Designing a minibinder against the repressor SdpR

A leucine lay on the face of a helix in the transcriptional repressor SdpR, between an arginine one turn before it and a glutamate one turn after. Against this mixed oily and charged surface sat an 80-residue minibinder. All structures and binding effects described here were predicted by computer, not measured in a laboratory.

Target sequence: MRELANVFKALSDETRLRILKLLERGELCVCDIVAAFNIVQPKVSFHLRVLKTAGLLKDRKEGKWMHYRIDDSDLFKRLLVLSVIEKIPENNVQEDRKRLEEFMRNKAQGQAASTCKEKTR

Starting design: QRKLSRDSRRRLRELRDIIEEAKEKLENGEIKGLSRSFINLMAYALASITGSDFEEIAAKIKGKSSSDALDALLEIIDAA

Predicted complex (target, then binder):
Amino acid sequence: MRELANVFKALSDETRLRILKLLERGELCVCDIVAAFNIVQPKVSFHLRVLKTAGLLKDRKEGKWMHYRIDDSDLFKRLLVLSVIEKIPENNVQEDRKRLEEFMRNKAQGQAASTCKEKTR
Amino acid sequence: QRKLSRDSRRRLRELRDIIEEAKEKLENGEIKGLSRSFINLMAYALASITGSDFEEIAAKIKGKSSSDALDALLEIIDAA
Repeated sequence: MRELANVFKALSDETRLRILKLLERGELCVCDIVAAFNIVQPKVSFHLRVLKTAGLLKDRKEGKWMHYRIDDSDLFKRLLVLSVIEKIPENNVQEDRKRLEEFMRNKAQGQAASTCKEKTR
Repeated sequence: QRKLSRDSRRRLRELRDIIEEAKEKLENGEIKGLSRSFINLMAYALASITGSDFEEIAAKIKGKSSSDALDALLEIIDAA
């Protein structure tokens, strides 16, 4: 019962729903996610930790940087996340995607301020 | 019939993968069965992704075993 309650608590936040929607297209570095939301990195990291602890995201260390993807290890959670993503209107994340695309384009051209700045643990 | 968006096709592939994994787990005994509610949630997701009528999909899986219902859902996905 507690595990199920933690899943729904994790989904009960607008920023975390937007994070899930962004991740439907594939794994992202923590700095990519930070760039999408115009919120400070510690707040993004907190949201990512809540989602990971609920079993909705997995992280992966690549060099110094943390990457996040949607957890695919549990059929119920996979189907729930898929169903939730389907219900989030695209216009709710349109600006998030735009900021992410600009950041990734600038990073590829060497114009972004830096690579991911969040240190791995 | 409009082509599905790139994101809808990605979601459809994810749904296909979920159903295939559920079939595999049923066949190897890792799970003993799927509730009608869980299968209906899969059908609802399929209807939402494709813009189809849920009741039409539900009718195609009604009364079927778990395995047969999953096969019916896969046939609908492959036809989409």

That leucine was the target's L82, flanked by R78 and E86. Binder helices 1 and 2 covered it along with the target's L75, F76 and L79, while the start of helix 1 met a charged patch around the target's E24 and R25.

Trial 1. The starting design was altered by E14D/E21Y/I49V, and its predicted grip was greatly loosened. In helix 1, E14 and E21 had each formed a salt bridge with the target's R78, while I49 in helix 2 had rested against the target's L82 and E86. The variant could not be placed on the target with confidence, so its contacts were unknown. Shortening one acid and removing the other may have left R78 poorly paired, but no change was tested alone. The starting design was retained.

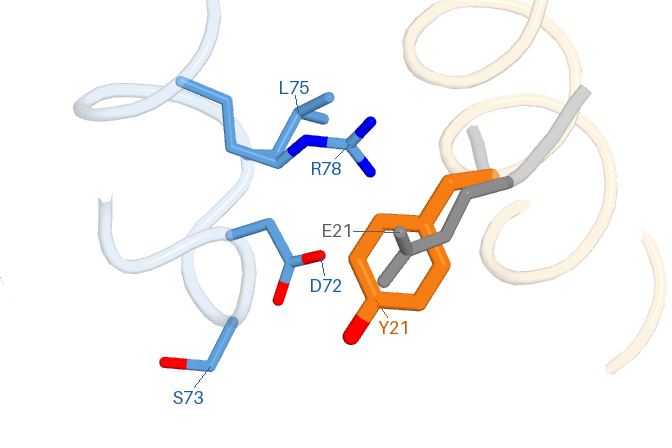
The E21Y change near target residues D72, S73, L75 and R78, with the old side chain gray, the new one orange and the target's residues blue. In every panel, a dashed line is a polar contact in that particular model; a bond that most other predictions lack is treated as absent in the text.

Trial 2. Carrying R10F/F38L/L41F, the binder was predicted to bind far less readily. In helix 2, F38 had covered the target's L75, F76 and L79, whereas the smaller leucine only grazed the last two. F41 reached beyond the target's L79 to L80 and S83, and F10 lay against the target's E24 and R25. The binder's S48 also lost its hydrogen bond to target E86. Thinner hydrophobic cover at position 38 was one plausible cause, and all three changes were dropped.

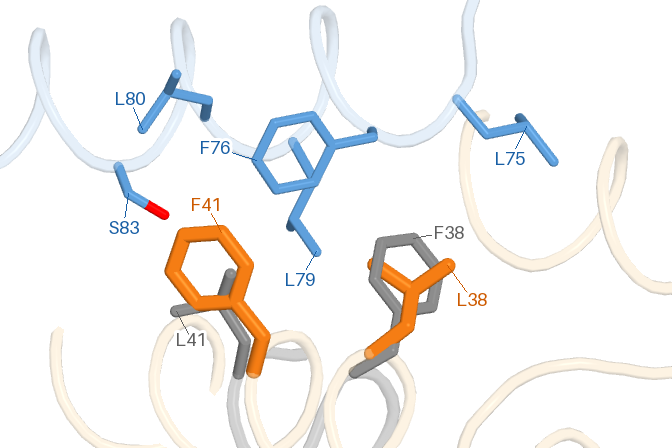
L41F and F38L beside target residues L75, F76, L79, L80 and S83.

Trial 3. After D7N/L41F/A45E, the binder was expected to bind much more loosely. In helix 1, N7 exchanged aspartate's salt bridge with target R25 for hydrogen bonds to R25 and E90. F41 again spread across the target's L79, L80 and S83. Nearby, E45 hydrogen-bonded to S83 but brought a negative charge close to the target's E86, and the binder's I49 lost its contacts. Repulsion, crowding or the missing salt bridge could each have contributed. The variant was discarded.

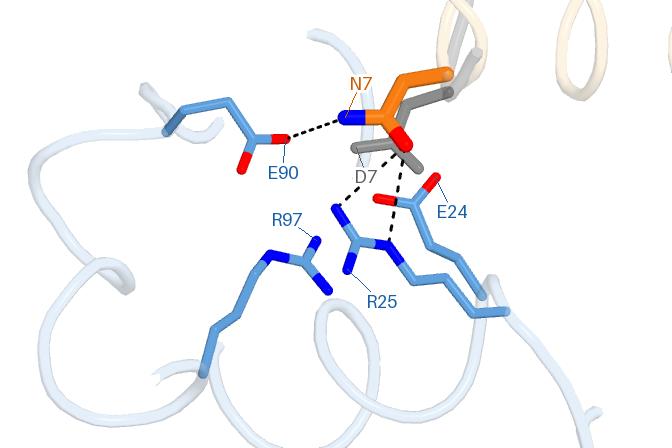
D7N with target residues E24, R25, E90 and R97.

Trial 4. R10E, by prediction, severely impaired binding. R10 in helix 1 had lain against the target's R25 despite their like charges, so a glutamate might have seemed a better partner. Yet E10 made no lasting contact, and farther away the binder's S48 and I49 lost their hold on target E86 and L82, respectively. Contact from the long arginine side chain apparently mattered more than the charge mismatch, and R10 stayed.

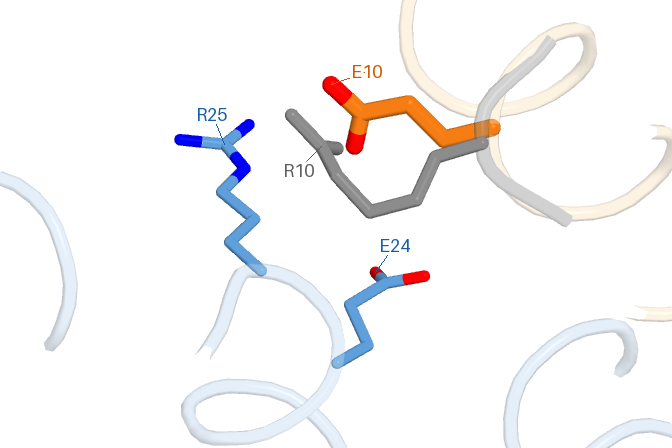
R10E opposite target residues E24 and R25.

Trial 5. When A45V was evaluated, the result was a tighter predicted binder than the starting design. A45 in helix 2 had only brushed the target's L79 and S83. Valine, with two more carbons, settled against the target's L82 and S83, although the binder's I49 no longer reached L82. A small hydrophobic side chain probably filled spare room without adding charge. This became the best design so far.

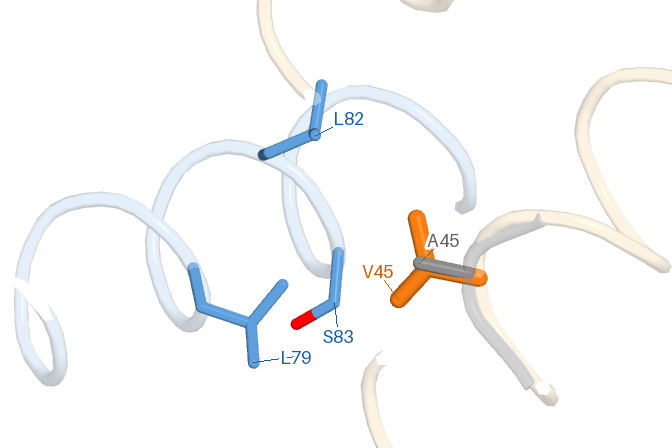
A45V among target residues L79, L82 and S83.

Trial 6. Introduced into the best design so far, I49H produced a large loss in predicted binding. I49, a turn along helix 2 from V45, had leaned against the target's E86. With histidine there, no reliable binding arrangement emerged. A flat, polar ring may have fitted poorly where the branched hydrocarbon had been, though there were no contacts to confirm this. I49 was kept.

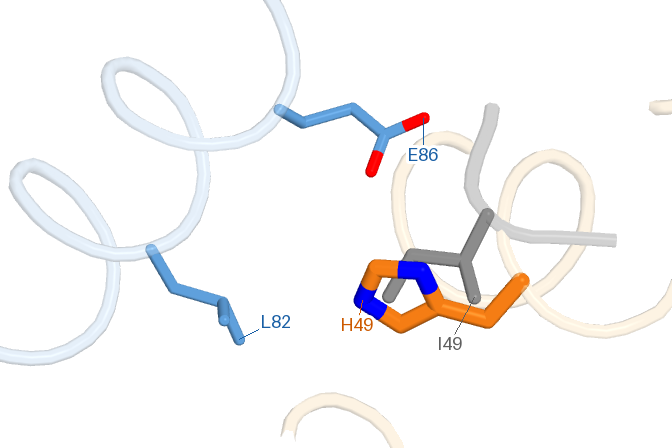
I49H near target residues L82 and E86.

Trial 7. The binder was altered by R11K/Y44F/V45I, which greatly weakened its modelled grip. From helix 1, R11 had formed salt bridges with the target's E24 and E86 and lain against L82 and I85. Lysine kept the charge but gave up E24 and I85. In helix 2, F44 lacked the hydroxyl for tyrosine's hydrogen bond to target K87, while I45 added contact with target L79. Arginine's broad charged tip may have been needed to span both acids, but its role was not isolated. None of the changes was adopted.

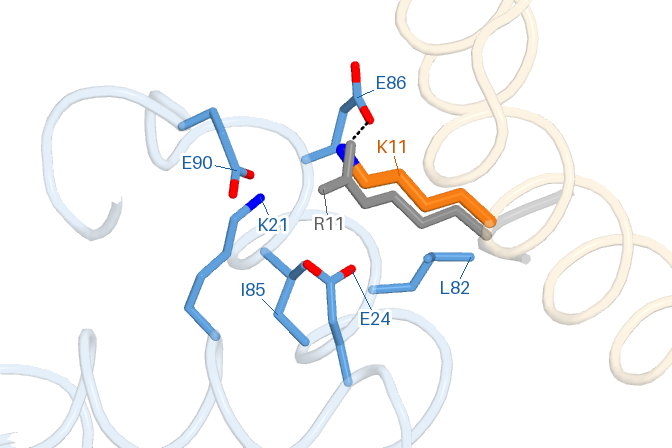
R11K with target residues K21, E24, L82, I85, E86 and E90.

Trial 8. With A22F, the binder was predicted to bind less readily. A22 in helix 1 had scarcely reached the target's L75, and phenylalanine made fuller contact with it. However, the binder's F38 lost its own contact with L75, and Y44 no longer lay against target K87. The new ring seemed to displace existing packing, so alanine remained.

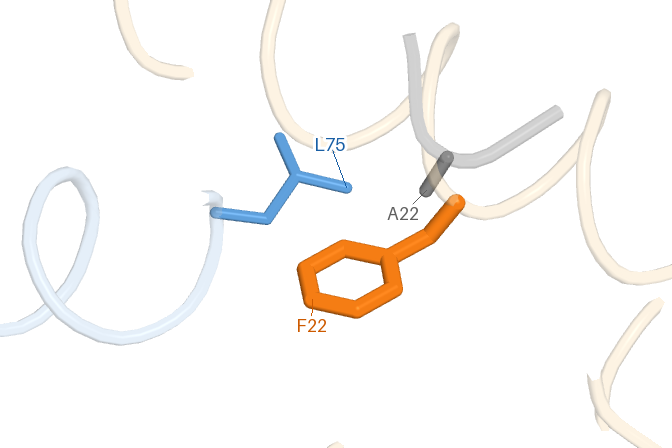
A22F next to target residue L75.

Trial 9. After Y44H, the binder was expected to bind about as before. Y44 in helix 2 had rested against the target's K87 and hydrogen-bonded to it, whereas histidine made no persistent contact. That interaction therefore appeared to contribute little, which also made Y44F a less likely cause of the loss in trial 7. With no clear gain, the change was not kept.

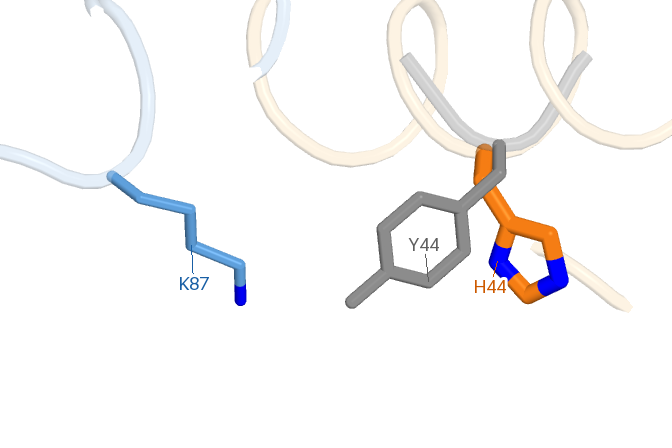
Y44H near target residue K87.

Trial 10. I18Q strongly impaired predicted binding. I18 in helix 1 had nestled against the target's R78 and L79. Glutamine preserved those contacts and added hydrogen bonds to the backbone of both residues. The likely cost lay in burying a polar amide in an oily part of the interface, a penalty the new bonds did not appear to repay. Isoleucine was retained.

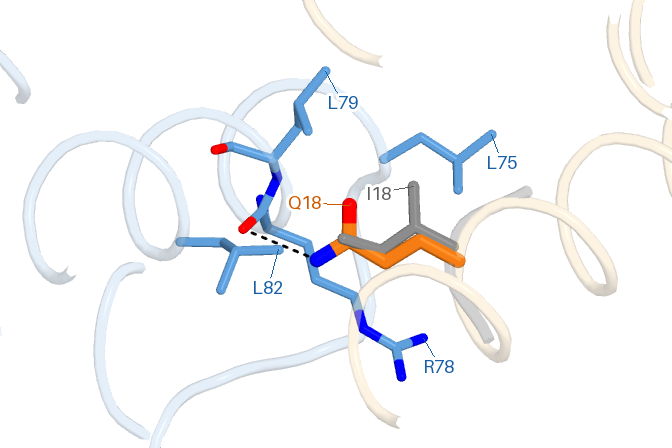
I18Q among target residues L75, R78, L79 and L82.

Trial 11. K3H/S37G/L41Q was evaluated next, giving a tighter predicted binder than the best design so far. Position 3, in a loop, and position 37, in helix 2, had no regular contact with the target before or after. Q41 kept leucine's contact with target L79 and added a hydrogen bond to target S83. Glutamine plausibly suited this border between oily and polar surface, although the gain could be credited only to the set. All three changes were carried forward with A45V.

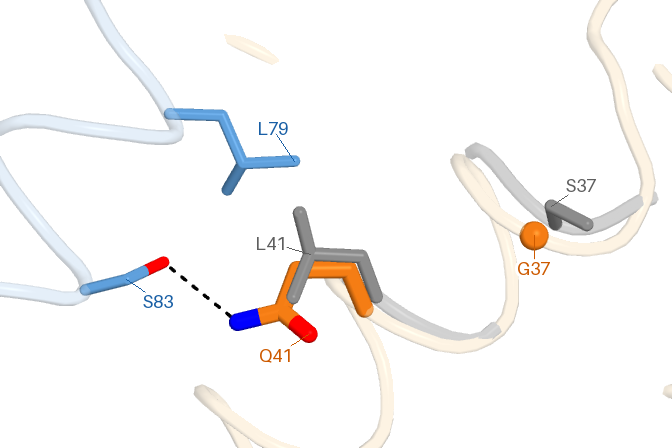
L41Q and S37G, shown with target residues L79 and S83.

Trial 12. Added to this new design, D17S produced no appreciable change in computed binding. D17 in helix 1 had been only marginally in contact with the target's R78, and serine formed a hydrogen bond to it. Elsewhere, the binder's R11 gained packing against target E86, while its K25 lost contact with target L75. These shifts may have cancelled, or R78 may already have been well served by the binder's E14 and E21. D17 stayed.

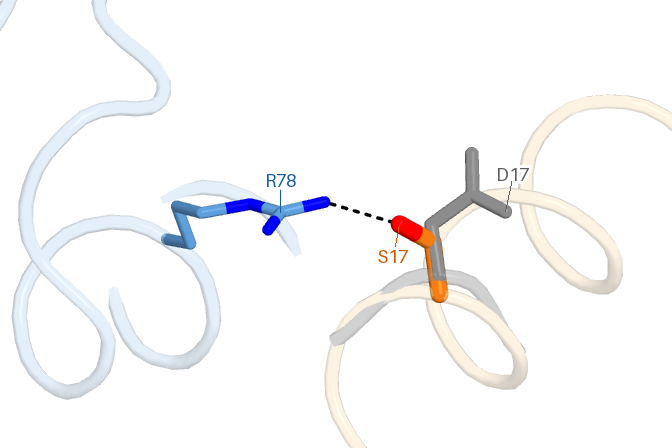
D17S beside target residue R78.

Trial 13. The binder was altered by D7V, and its predicted hold became much looser. D7 had formed a salt bridge with the target's R25, despite lying near the acidic E24 and E90. Valine only skimmed E24 and R25. The salt bridge seemed to outweigh the nearby repulsion, a reading consistent with the loss in trial 3, where neutral asparagine occupied this position. Aspartate was kept.

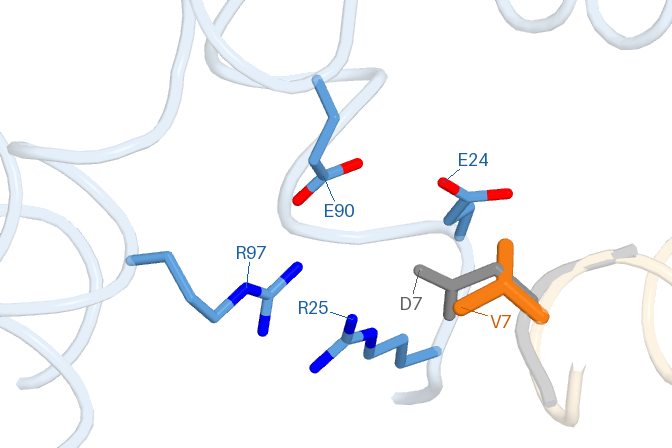
D7V facing target residues E24, R25, E90 and R97.

Trial 14. Bearing R10K/A22V/I49V, the binder was predicted to bind much less readily. K10 lay against the target's E24 and R25, V22 met target L75, and V49 still touched target E86. The binder's F38, however, lost contact with both L75 and F76 of the target. This echoed trial 8, in which a larger residue at position 22 also parted F38 from L75, although here the other changes could have shared the blame. The set was rejected.

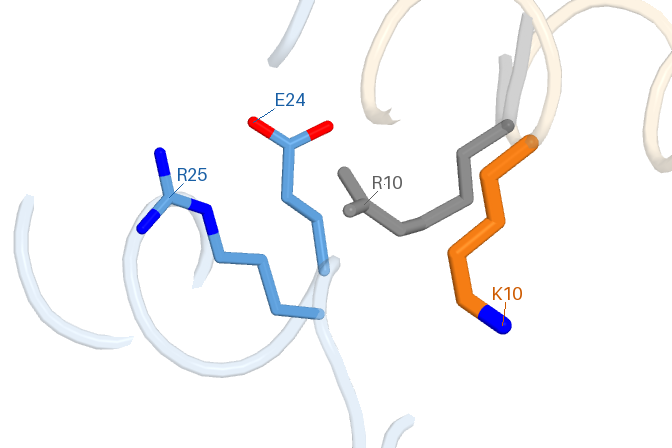
R10K alongside target residues E24 and R25.

Trial 15. After I19A/E21D/A22G, all in helix 1, predicted binding was essentially unchanged. Position 19 had no sustained target contact in either form, and G22, like alanine, just reached the target's L75. D21 preserved both the contact with L75 and the salt bridge to target R78, though the binder's F38 slipped off target F76. A shorter acid thus appeared adequate at position 21. The best design so far stood.

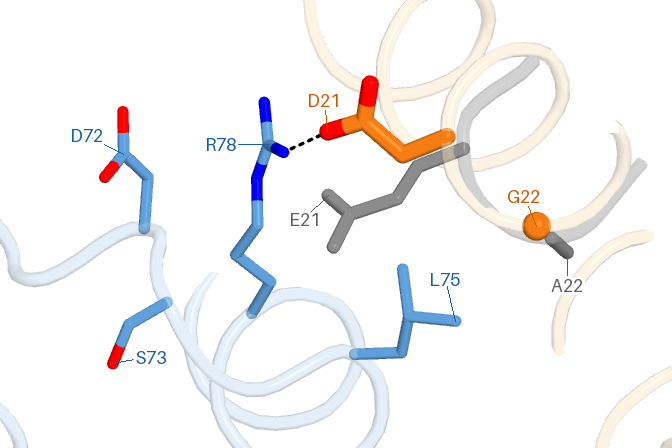
E21D and A22G near target residues D72, S73, L75 and R78.

Trial 16. E14A/A22V/V45F sharply impaired computed binding. E14 had paired with the target's R78 and lain against L82, A22 had sat at the edge of target L75, and V45 had fitted against target L82 and S83. No dependable model of the complex resulted. Loss of the salt bridge or crowding by the larger side chains might have been responsible, but these could not be separated. The changes were discarded.

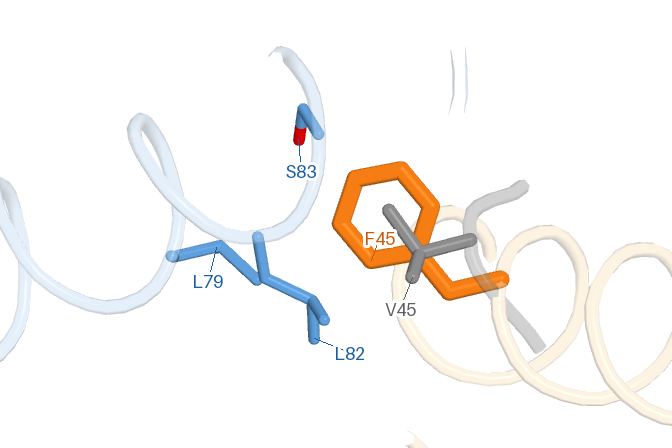
V45F among target residues L79, L82 and S83.

The best design overall was that of trial 11, carrying K3H/S37G/L41Q/A45V. It was predicted to bind far better than the starting design, and its interface was modelled with confidence.

Final design: QRHLSRDSRRRLRELRDIIEEAKEKLENGEIKGLSRGFINQMAYVLASITGSDFEEIAAKIKGKSSSDALDALLEIIDAA

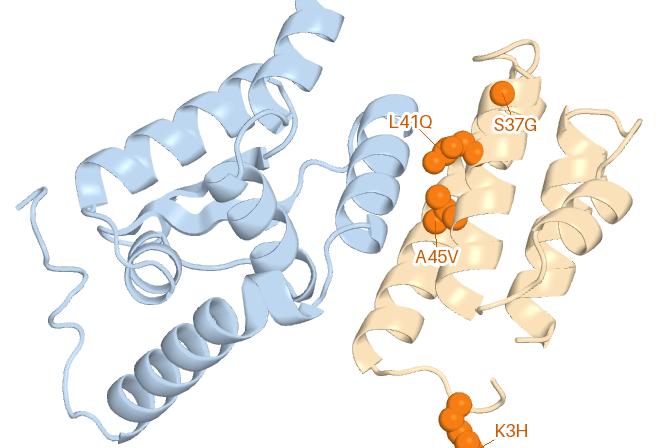
The whole final complex, with the target pale blue, the binder pale orange and the side chains that differ from the start as orange spheres.

The predictions favored a closely fitted hydrophobic center over the target's L75, F76, L79 and L82, supplied by the binder's L15, I18, F38, M42 and V45, with I49 against target E86. Single changes supported valine over alanine at position 45 and isoleucine over the polar alternatives tried at 18 and 49. Glutamine at 41, reaching target S83, was favored as part of a set.

Around this center, the predictions favored an acid at binder position 7 for the target's R25, with arginine beside it at 10. Less direct evidence supported arginine at 11 for the target's E24 and E86, and acids at 14 and 21 for its R78. Binder positions 17, 19 and 44 appeared tolerant. The changes to avoid were adding bulk at 22, burying polar groups in the center, removing the acid at 7 and reversing the charge at 10.